# A nanobody against a RelE/ParE family toxin

The target was a type II toxin-antitoxin system RelE/ParE family toxin from Coriobacteriales, possibly a single domain of it.

Target sequence: MAYSIQQTQGFSDQLEDTVDYILTTLHSPQAARSLLDAYEQTLRLIKQSPTWLPVDQAASARFDTVIYKVSVRSYLLRYWVDEASSTVHLISFRHQSRDYTTFMDHDAADEN

Starting nanobody, numbered sequentially along the chain: QVQLVESGGGSVQAGGSLRLSCAASGNTDSISRMGWFRQAPGKEREGVAALNPYLGLTYYADSVKGRFTVSLDNAKNTVYLQMNSLKPEDTALYYCAAKDTSRRPSRNPFVDYDYWGQGTQVTVSA

Predicted structure:
């Protein structure tokens, strides 16, 4: 395998919170399964060609590293790539209607 | 309503292995977490391992990390607990449990479980 996938704790929590929201508030196991199918497909694409997906230019400039952004249904998945270890680090999973400032202030800032 | 039926308990010498099974039936789409708990005589019931059936995420008590593995067979709605390198302090009554999706989410993977099995005894001799 060319690249491995690692999740930050923030990413893992956000994904779990998202699935829990769909199940407990939207009452839709079907939508949860559909989201997860799309998520798994997106991970396969990332593992094949992680640097071919769109760059989040503003996030990349602010944190002085290339941060990628890809859609999974109504959610945005952000990651960066450590080429030295061939590792993709998933750092954010948030609904696209959320303020972009939330990602900039919380998810990427975990690295200080 | 969800029903949980446990099996696989027994006696084993220290260093041995056992595999517990928990078959779930009923409205299993309403399950957001499945877990294994244990209670030794004179102690409080404690969480051992848990699984998110949608995400495949697993959670372990520190005392069992590296020795126990929780897994799910979605086709059979059955959760397993593979217990390796068993120690006398693992001796307990082991319960399968499930959390209903009507429960509010919690960061603690071992709270607010709604459905419980009858328990199966695991005894580890020195």
């Amino acid at each position: 395998m060319a690249y491995s996938i690692q999740q930050t704790q923030g990413f893992s929590d956000q994904l779990e919170d998202t699935v829990d929201y769909i199940l407990t508030t939207l009452h839709s196991p079907q939508a949860a399964r559909s989201l997860l199918d799309a998520y798994e497909q997106t991970l396969r694409l990332i593992k094949q060609s992680p640097t071919w997906l769109p760059v989040d230019q503003a996030a990349s400039a602010r944190f002085d590293t290339v941060i990628y952004k890809v859609s999974v249904r109504s959610y945005l998945l952000r990651y960066w790539v450590d080429e030295a270890s061939s590792t993709v680090h998933l750092i954010s999973f948030r609904h696209q209607s959320r303020d972009y400032t939330t990602f900039m202030d919380h998810d990427a800032a975990d690295e200080n | 309503q969800v029903q949980l039926v446990e099996s696989g308990g027994g006696s084993v010498q220290a260093g041995g292995s056992l595999r517990l099974s928990c078959a779930a039936s009923g409205n299993t789409d309403s399950i957001s977490r499945m877990g294994w708990f244990r209670q030794a005589p004179g102690k409080e019931r404690e969480g051992v391992a848990a699984l998110n059936p949608y995400l495949g995420l697993t959670y372990y008590a520190d005392s069992v990390k590296g020795r126990f593995t929780v897994s799910l067979d979605n086709a059979k709605n059955t959760v397993y607990l593979q217990m390796n390198s068993l120690k006398p302090e693992d001796t307990a009554l082991y319960y399968c449990a499930a959390k209903d999706t009507s429960r509010r989410p919690s960061r603690n993977p071992f709270v607010d479980y709604d459905y419980w099995g009858q328990g199966t005894q695991v005894t580890v001799s020195a």

All structures and changes in binding described here were computational predictions, and none was measured.

## CDR3 and CDR2 along the target helix

The first candidate carried P105R, replacing a CDR3 proline that rested against the target's Asp20. It was predicted to bind far more weakly than the starting design, and no reliable pose emerged. An arginine beside an aspartate looks attractive, but proline also restricts the backbone, and the loop may have needed that constraint or the ring's compact shape.

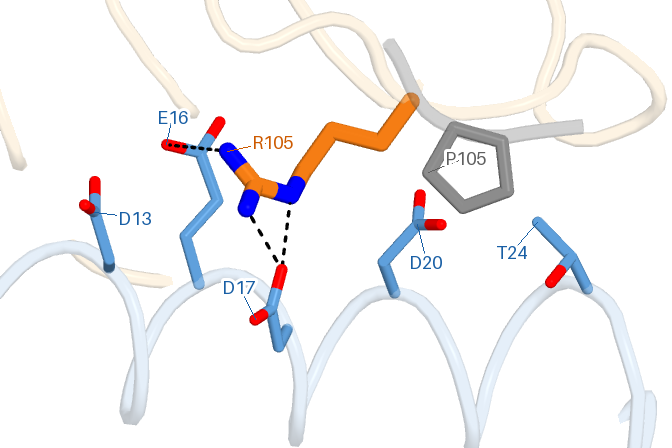
P105R is shown near target Asp13, Glu16, Asp17, Asp20 and Thr24, with the old side chain gray, the new one orange and the target's residues blue. Each close-up shows one of several predicted models, with close polar atoms joined by dashes; the discussion ignores those that don't recur across predictions.

L55M/R107Y changed two loops together. Leu55 in CDR2 had packed against the target's Leu15, Glu16, Val19 and Leu36, while Arg107 in CDR3 had touched Asp13 and formed a salt bridge with Asp17. Predicted affinity fell steeply, leaving the binder's placement uncertain. Methionine lacks leucine's branched shape and tyrosine lacks arginine's charge, so either could have been responsible.

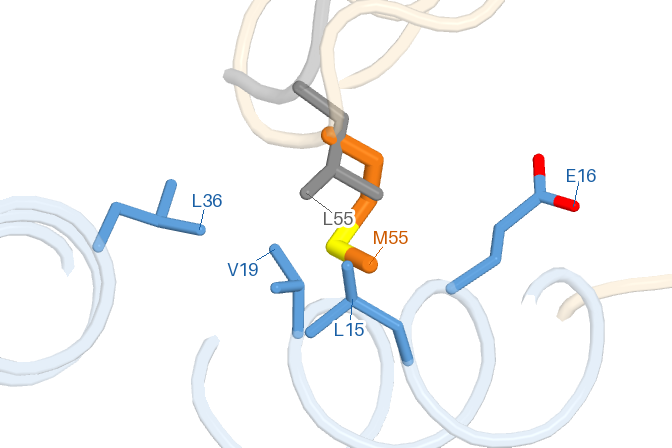
L55M, overlaid on the earlier pose, is shown with target Leu15, Glu16, Val19 and Leu36.

Y54S altered the CDR2 tyrosine that lay across the target's Val19, Leu23, Ala32, Arg33 and Leu36. Predicted binding was much weaker, with no convincing complex. Serine keeps a hydroxyl but has no ring, and probably could not cover this largely nonpolar patch.

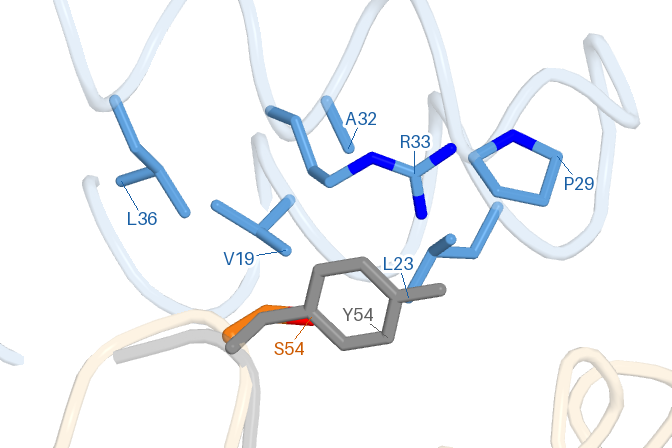
Y54S is superimposed on the earlier pose amid target Val19, Leu23, Ala32, Arg33 and Leu36.

## The polar contacts

In Y59N/R107S, the substitutions fell on Tyr59, a CDR2 residue hydrogen-bonded to the target's Glu16, and on Arg107, beside its Asp13 and Asp17. This candidate was predicted to bind far worse and could not be placed with confidence. Both replacements can form hydrogen bonds, but they are shorter and may not have reached the carboxylates. Serine also gave up the positive charge.

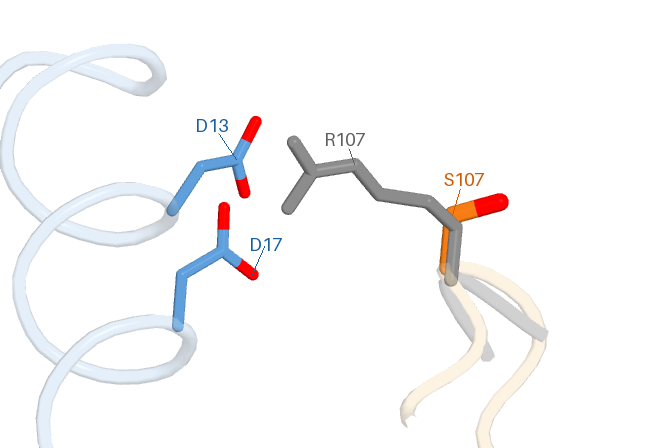
R107S is shown on the earlier pose with target Asp13 and Asp17.

R33Y/T101K replaced the binder's Arg33, which made salt bridges from CDR1 to the target's Glu16 and Asp20, and Thr101, which packed from CDR3 against the target's Leu23. Predicted affinity dropped sharply and the pose was unresolved. The pair preserved net charge, but plausibly moved it from an acidic site that suited it to a nonpolar neighbor that did not.

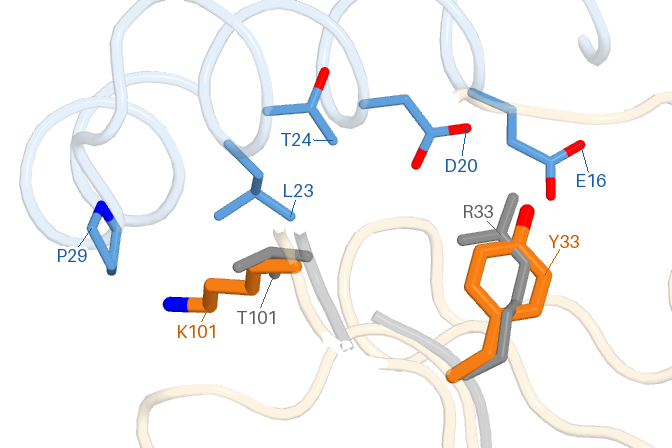
R33Y/T101K is overlaid on the earlier pose near target Glu16, Asp20, Leu23, Thr24 and Pro29.

## The hydrophobic patch and its edges

Y54F/T101S removed the hydroxyl from Tyr54, on the patch around the target's Val19 and Leu23, and a methyl from Thr101, also against Leu23. The candidate was predicted to bind much more weakly, with no dependable pose. The starting contacts did not readily explain so large an effect, and the two substitutions could not be separated.

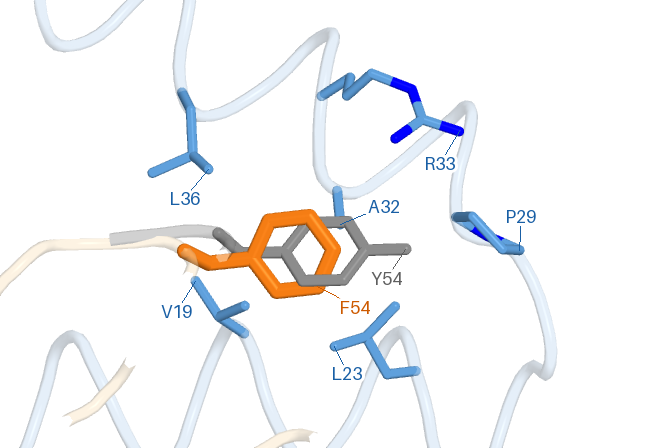
Y54F is shown among target Val19, Leu23, Pro29, Ala32, Arg33 and Leu36.

L55A shortened the leucine seated against the target's Leu15, Glu16, Val19 and Leu36. Predicted binding became far weaker, and no clear arrangement of the chains was found. As the only substitution, it implicated Leu55 directly: alanine probably left unfilled the space that leucine had fitted.

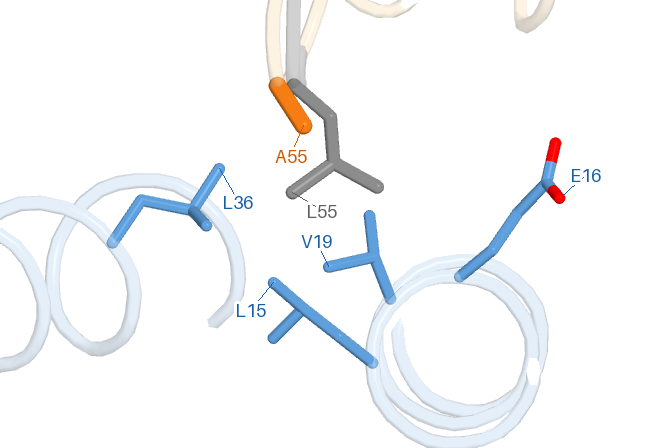
L55A, placed on the earlier pose, faces target Leu15, Glu16, Val19 and Leu36.

D29Q/Y54F combined a change at Tyr54, on the nonpolar patch, with one at CDR1's Asp29, which touched the target's Pro29 and formed a salt bridge with the target's Arg33. Predicted affinity fell a long way, and the binding mode was uncertain. Neutral glutamine could not have kept that salt bridge. Phenylalanine at position 54 had now featured in two weaker candidates, raising the possibility that the hydroxyl mattered, though neither isolated it.

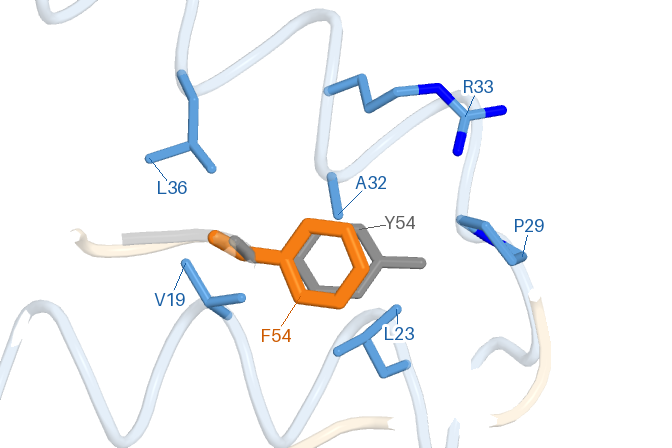
Y54F is superimposed on the earlier pose beside target Val19, Leu23, Pro29, Ala32, Arg33 and Leu36.

Y54H/L55F changed the adjacent CDR2 residues that together covered the target's Leu15, Val19, Leu23 and Leu36. The pair was predicted to bind far worse and yielded no trustworthy pose. Histidine is smaller and more polar than tyrosine, and phenylalanine is bulkier and flatter than leucine. The patch may have required particular shapes that these rings did not supply.

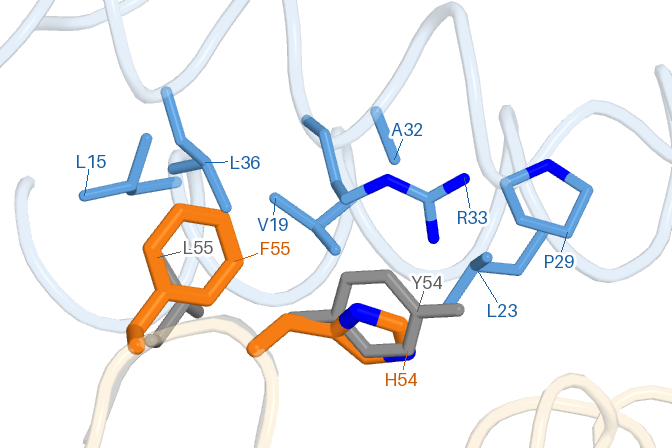
Y54H/L55F is shown on the earlier pose with target Leu15, Val19, Leu23, Ala32, Arg33 and Leu36.

With Y54A/T101R, both binder residues that packed against the target's Leu23 were replaced. Predicted binding was much weaker, and the complex was poorly defined. Losing the tyrosine ring could have been enough, given the earlier serine result, although a long, charged arginine beside Leu23 may have contributed.

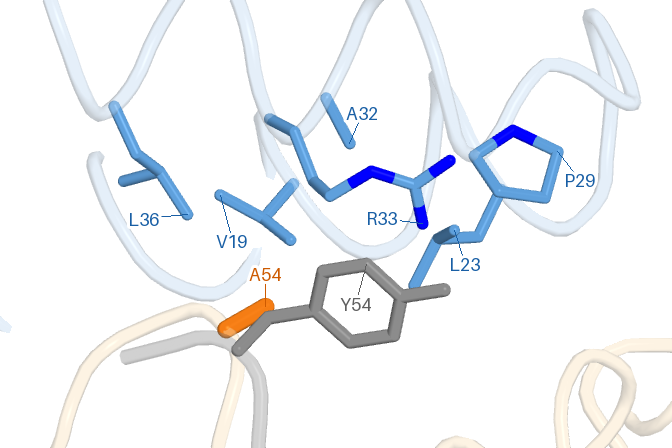
Y54A is overlaid on the earlier pose near target Val19, Leu23, Ala32, Arg33 and Leu36.

Y54D/P105R put an acid in place of the tyrosine on the nonpolar patch, and a base in place of the proline against the target's Asp20. Predicted affinity declined steeply, without a credible pose. The target's Arg33 offered aspartate a possible partner, but the surrounding aliphatic residues would probably disfavor a carboxylate. P105R had also caused a large predicted loss by itself.

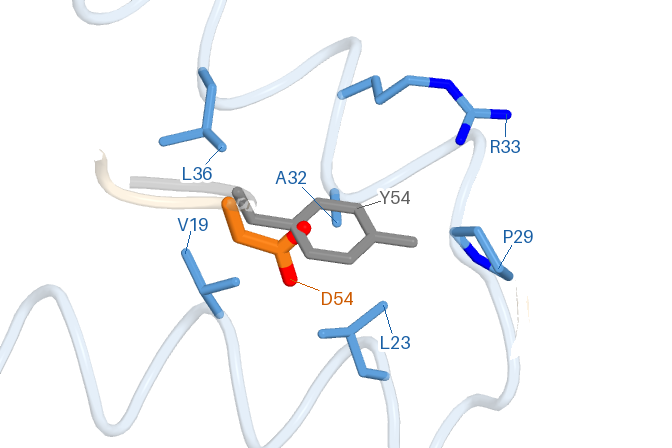
Y54D, laid onto the earlier pose, is shown with target Val19, Leu23, Ala32, Arg33 and Leu36.

Y54R/L55Q introduced long polar side chains where Tyr54 and Leu55 had shared the target's Val19 and Leu36. This candidate was predicted to bind far more weakly and had no settled position on the target. Burying charged or polar groups against hydrocarbon costs them their contact with water, and arginine here might also have been repelled by the target's Arg33.

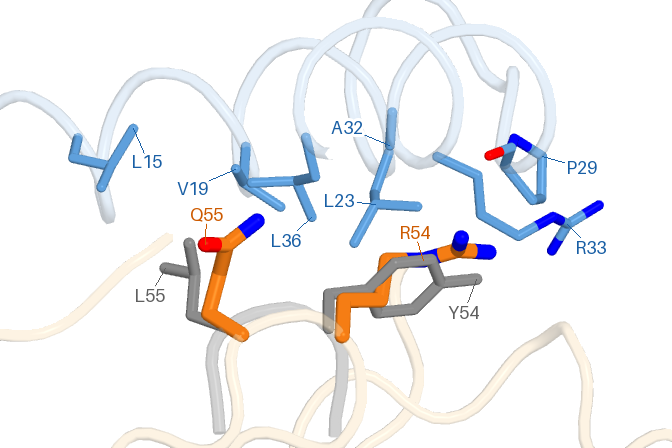
Y54R/L55Q is superimposed on the earlier pose amid target Leu15, Val19, Leu23, Arg33 and Leu36.

## CDR3 and the acidic face

R107H changed only the arginine that lay against the target's Asp13 and paired with Asp17. Predicted binding was far weaker, with no reliable pose, so the starting design remained the running best. Histidine is shorter and mostly uncharged at neutral pH. Like the tyrosine and serine tried here, it probably could not stand in for a long cation.

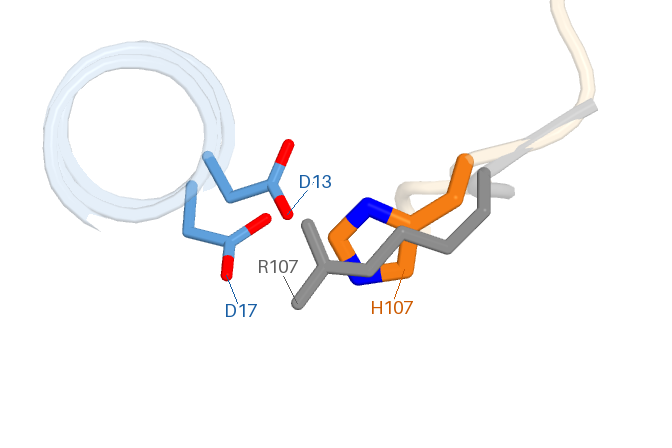
R107H is shown on the earlier pose beside target Asp13 and Asp17.

R103Q replaced a CDR3 arginine that only grazed the target's Thr24. Predicted affinity rose, and this candidate became the running best. Gln103 was just as peripheral, but contacts appeared elsewhere: the binder's Asn52 hydrogen-bonded to Glu16, its Thr101 packed against Thr24, and its Arg104 hydrogen-bonded to the backbone of Asp17. The benefit therefore seemed indirect, perhaps because removing a charge next to Arg104 let the loop settle differently.

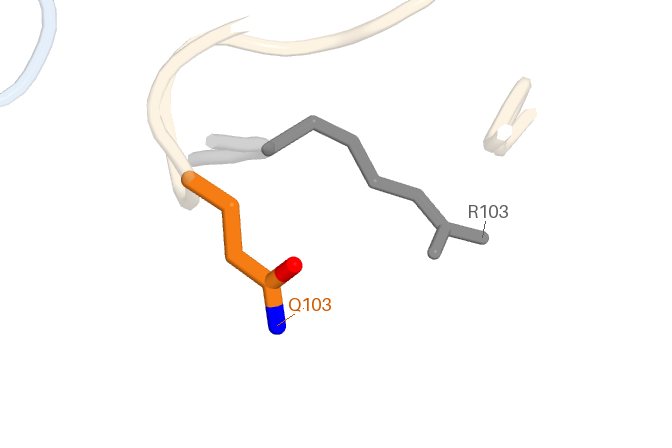
R103Q is shown alone, with no target residue close enough to be drawn.

On that background, R33F/R104Y replaced the binder's Arg33, which packed against the target's Glu16 and made salt bridges to it and Asp20, and Arg104, with its new bond to the Asp17 backbone. The candidate was predicted to bind much worse than the running best, and its pose was indeterminate. Losing the salt bridges was a likely cause, as with R33Y earlier, though the effect of Tyr104 alone remained unknown.

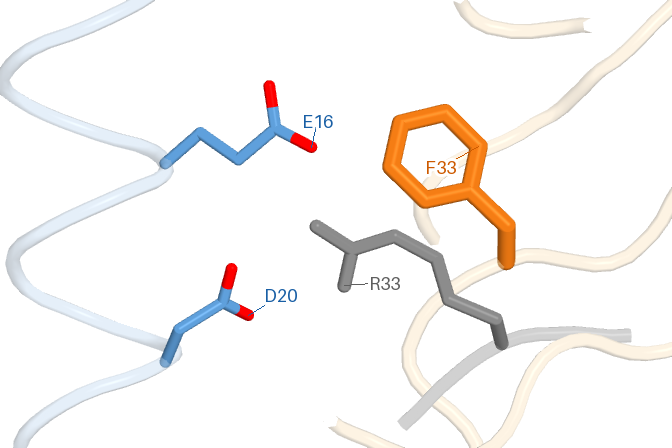
R33F is shown with target Glu16 and Asp20.

N52H/R104F also built on R103Q, exchanging CDR2's Asn52, hydrogen-bonded to the target's Glu16, and Arg104, bonded to the Asp17 backbone. It was predicted to bind more tightly and took over as the running best. His52 hydrogen-bonded to Asp20 instead, and Phe104 packed against Asp17, Asp20 and Tyr21. The binder's Arg33 stopped packing against Glu16 but kept its salt bridges. A ring lying along the helix beside Tyr21 may have buried useful surface, and histidine supplied a suitable partner for a carboxylate, but the gain could not be assigned to either alone.

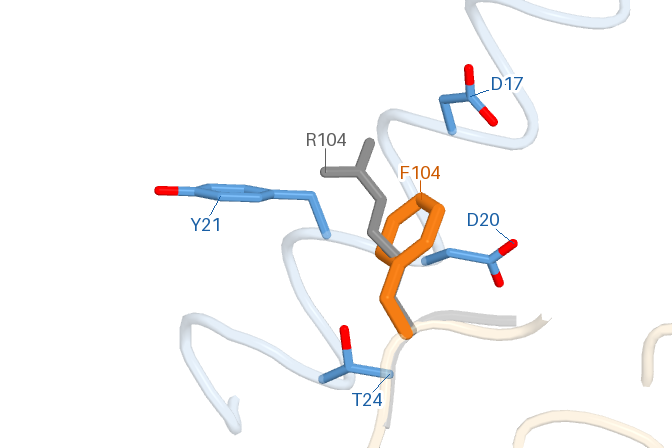
R104F is shown alongside target Asp17, Asp20, Tyr21 and Thr24.

## The contacts around Glu16 and Asp17

R33Y/R107N altered two arginines in the new running best: Arg33, paired with the target's Glu16 and Asp20, and Arg107, now making salt bridges to both Asp13 and Asp17. Predicted affinity fell sharply, and no well-defined complex remained. Neutral replacements would have left this acidic stretch without its charged partners, a reading consistent with every earlier change at these positions.

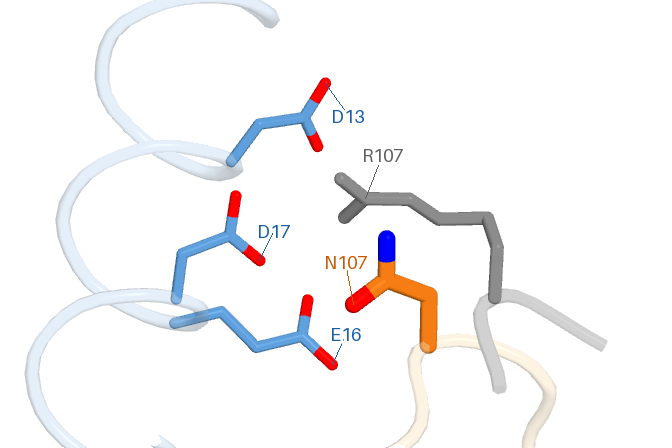
R107N is overlaid on the earlier pose near target Asp13, Glu16 and Asp17.

L57I swapped a CDR2 leucine that packed against the target's Glu16 for its isomer. Predicted binding was essentially unchanged, and the running best was retained. Ile57 made only glancing contact with Glu16, suggesting that close packing at this position contributed little.

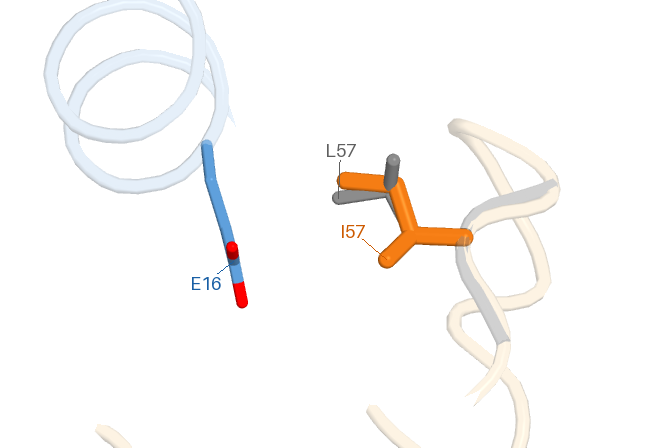
L57I is shown beside target Glu16.

## The whole interface

The best design overall carried N52H/R103Q/R104F. It was predicted to bind far better than the starting nanobody, with a confidently modelled interface.

Final sequence: QVQLVESGGGSVQAGGSLRLSCAASGNTDSISRMGWFRQAPGKEREGVAALHPYLGLTYYADSVKGRFTVSLDNAKNTVYLQMNSLKPEDTALYYCAAKDTSQFPSRNPFVDYDYWGQGTQVTVSA

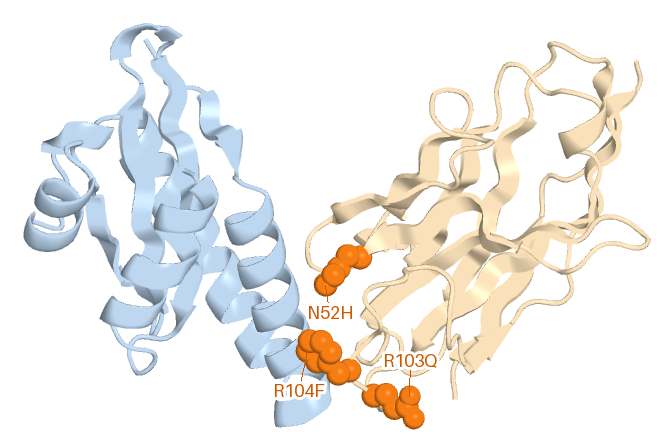
The whole final complex is shown with the target pale blue, the binder pale orange and the side chains that differ from the start as orange spheres.

Along the target's acidic helical face, the predictions favored long, positive side chains in specific places: binder Arg33 against Glu16 and Asp20, and Arg107 against Asp13 and Asp17. Every candidate that neutralized either was predicted to bind far worse, although only position 107 was tested alone. The binder's Tyr59 and His52 added hydrogen bonds to Glu16 and Asp20 respectively, while its Asp29 paired with the target's Arg33.

On the neighboring nonpolar surface, the predictions favored tyrosine at binder position 54 and leucine at 55. In the final design, Tyr54 packed against the target's Leu23, Ala32 and Arg33 and also hydrogen-bonded to that arginine, while Leu55 met Leu15, Glu16, Val19 and Leu36. Shrinking either was costly in the models, and even conservative replacements, tried only alongside other substitutions, appeared in much weaker candidates.

In CDR3, the predictions favored keeping Pro105 against the target's Asp20 and Thr101 against Leu23 and Thr24, the latter on evidence from paired substitutions only. The room for improvement lay nearby, with neutral glutamine at 103 and phenylalanine at 104 accompanied by His52, while position 57 tolerated isoleucine. The predictions argued against stripping the nonpolar contacts, breaking the salt bridges, or adding positive charge merely because this face of the target is acidic.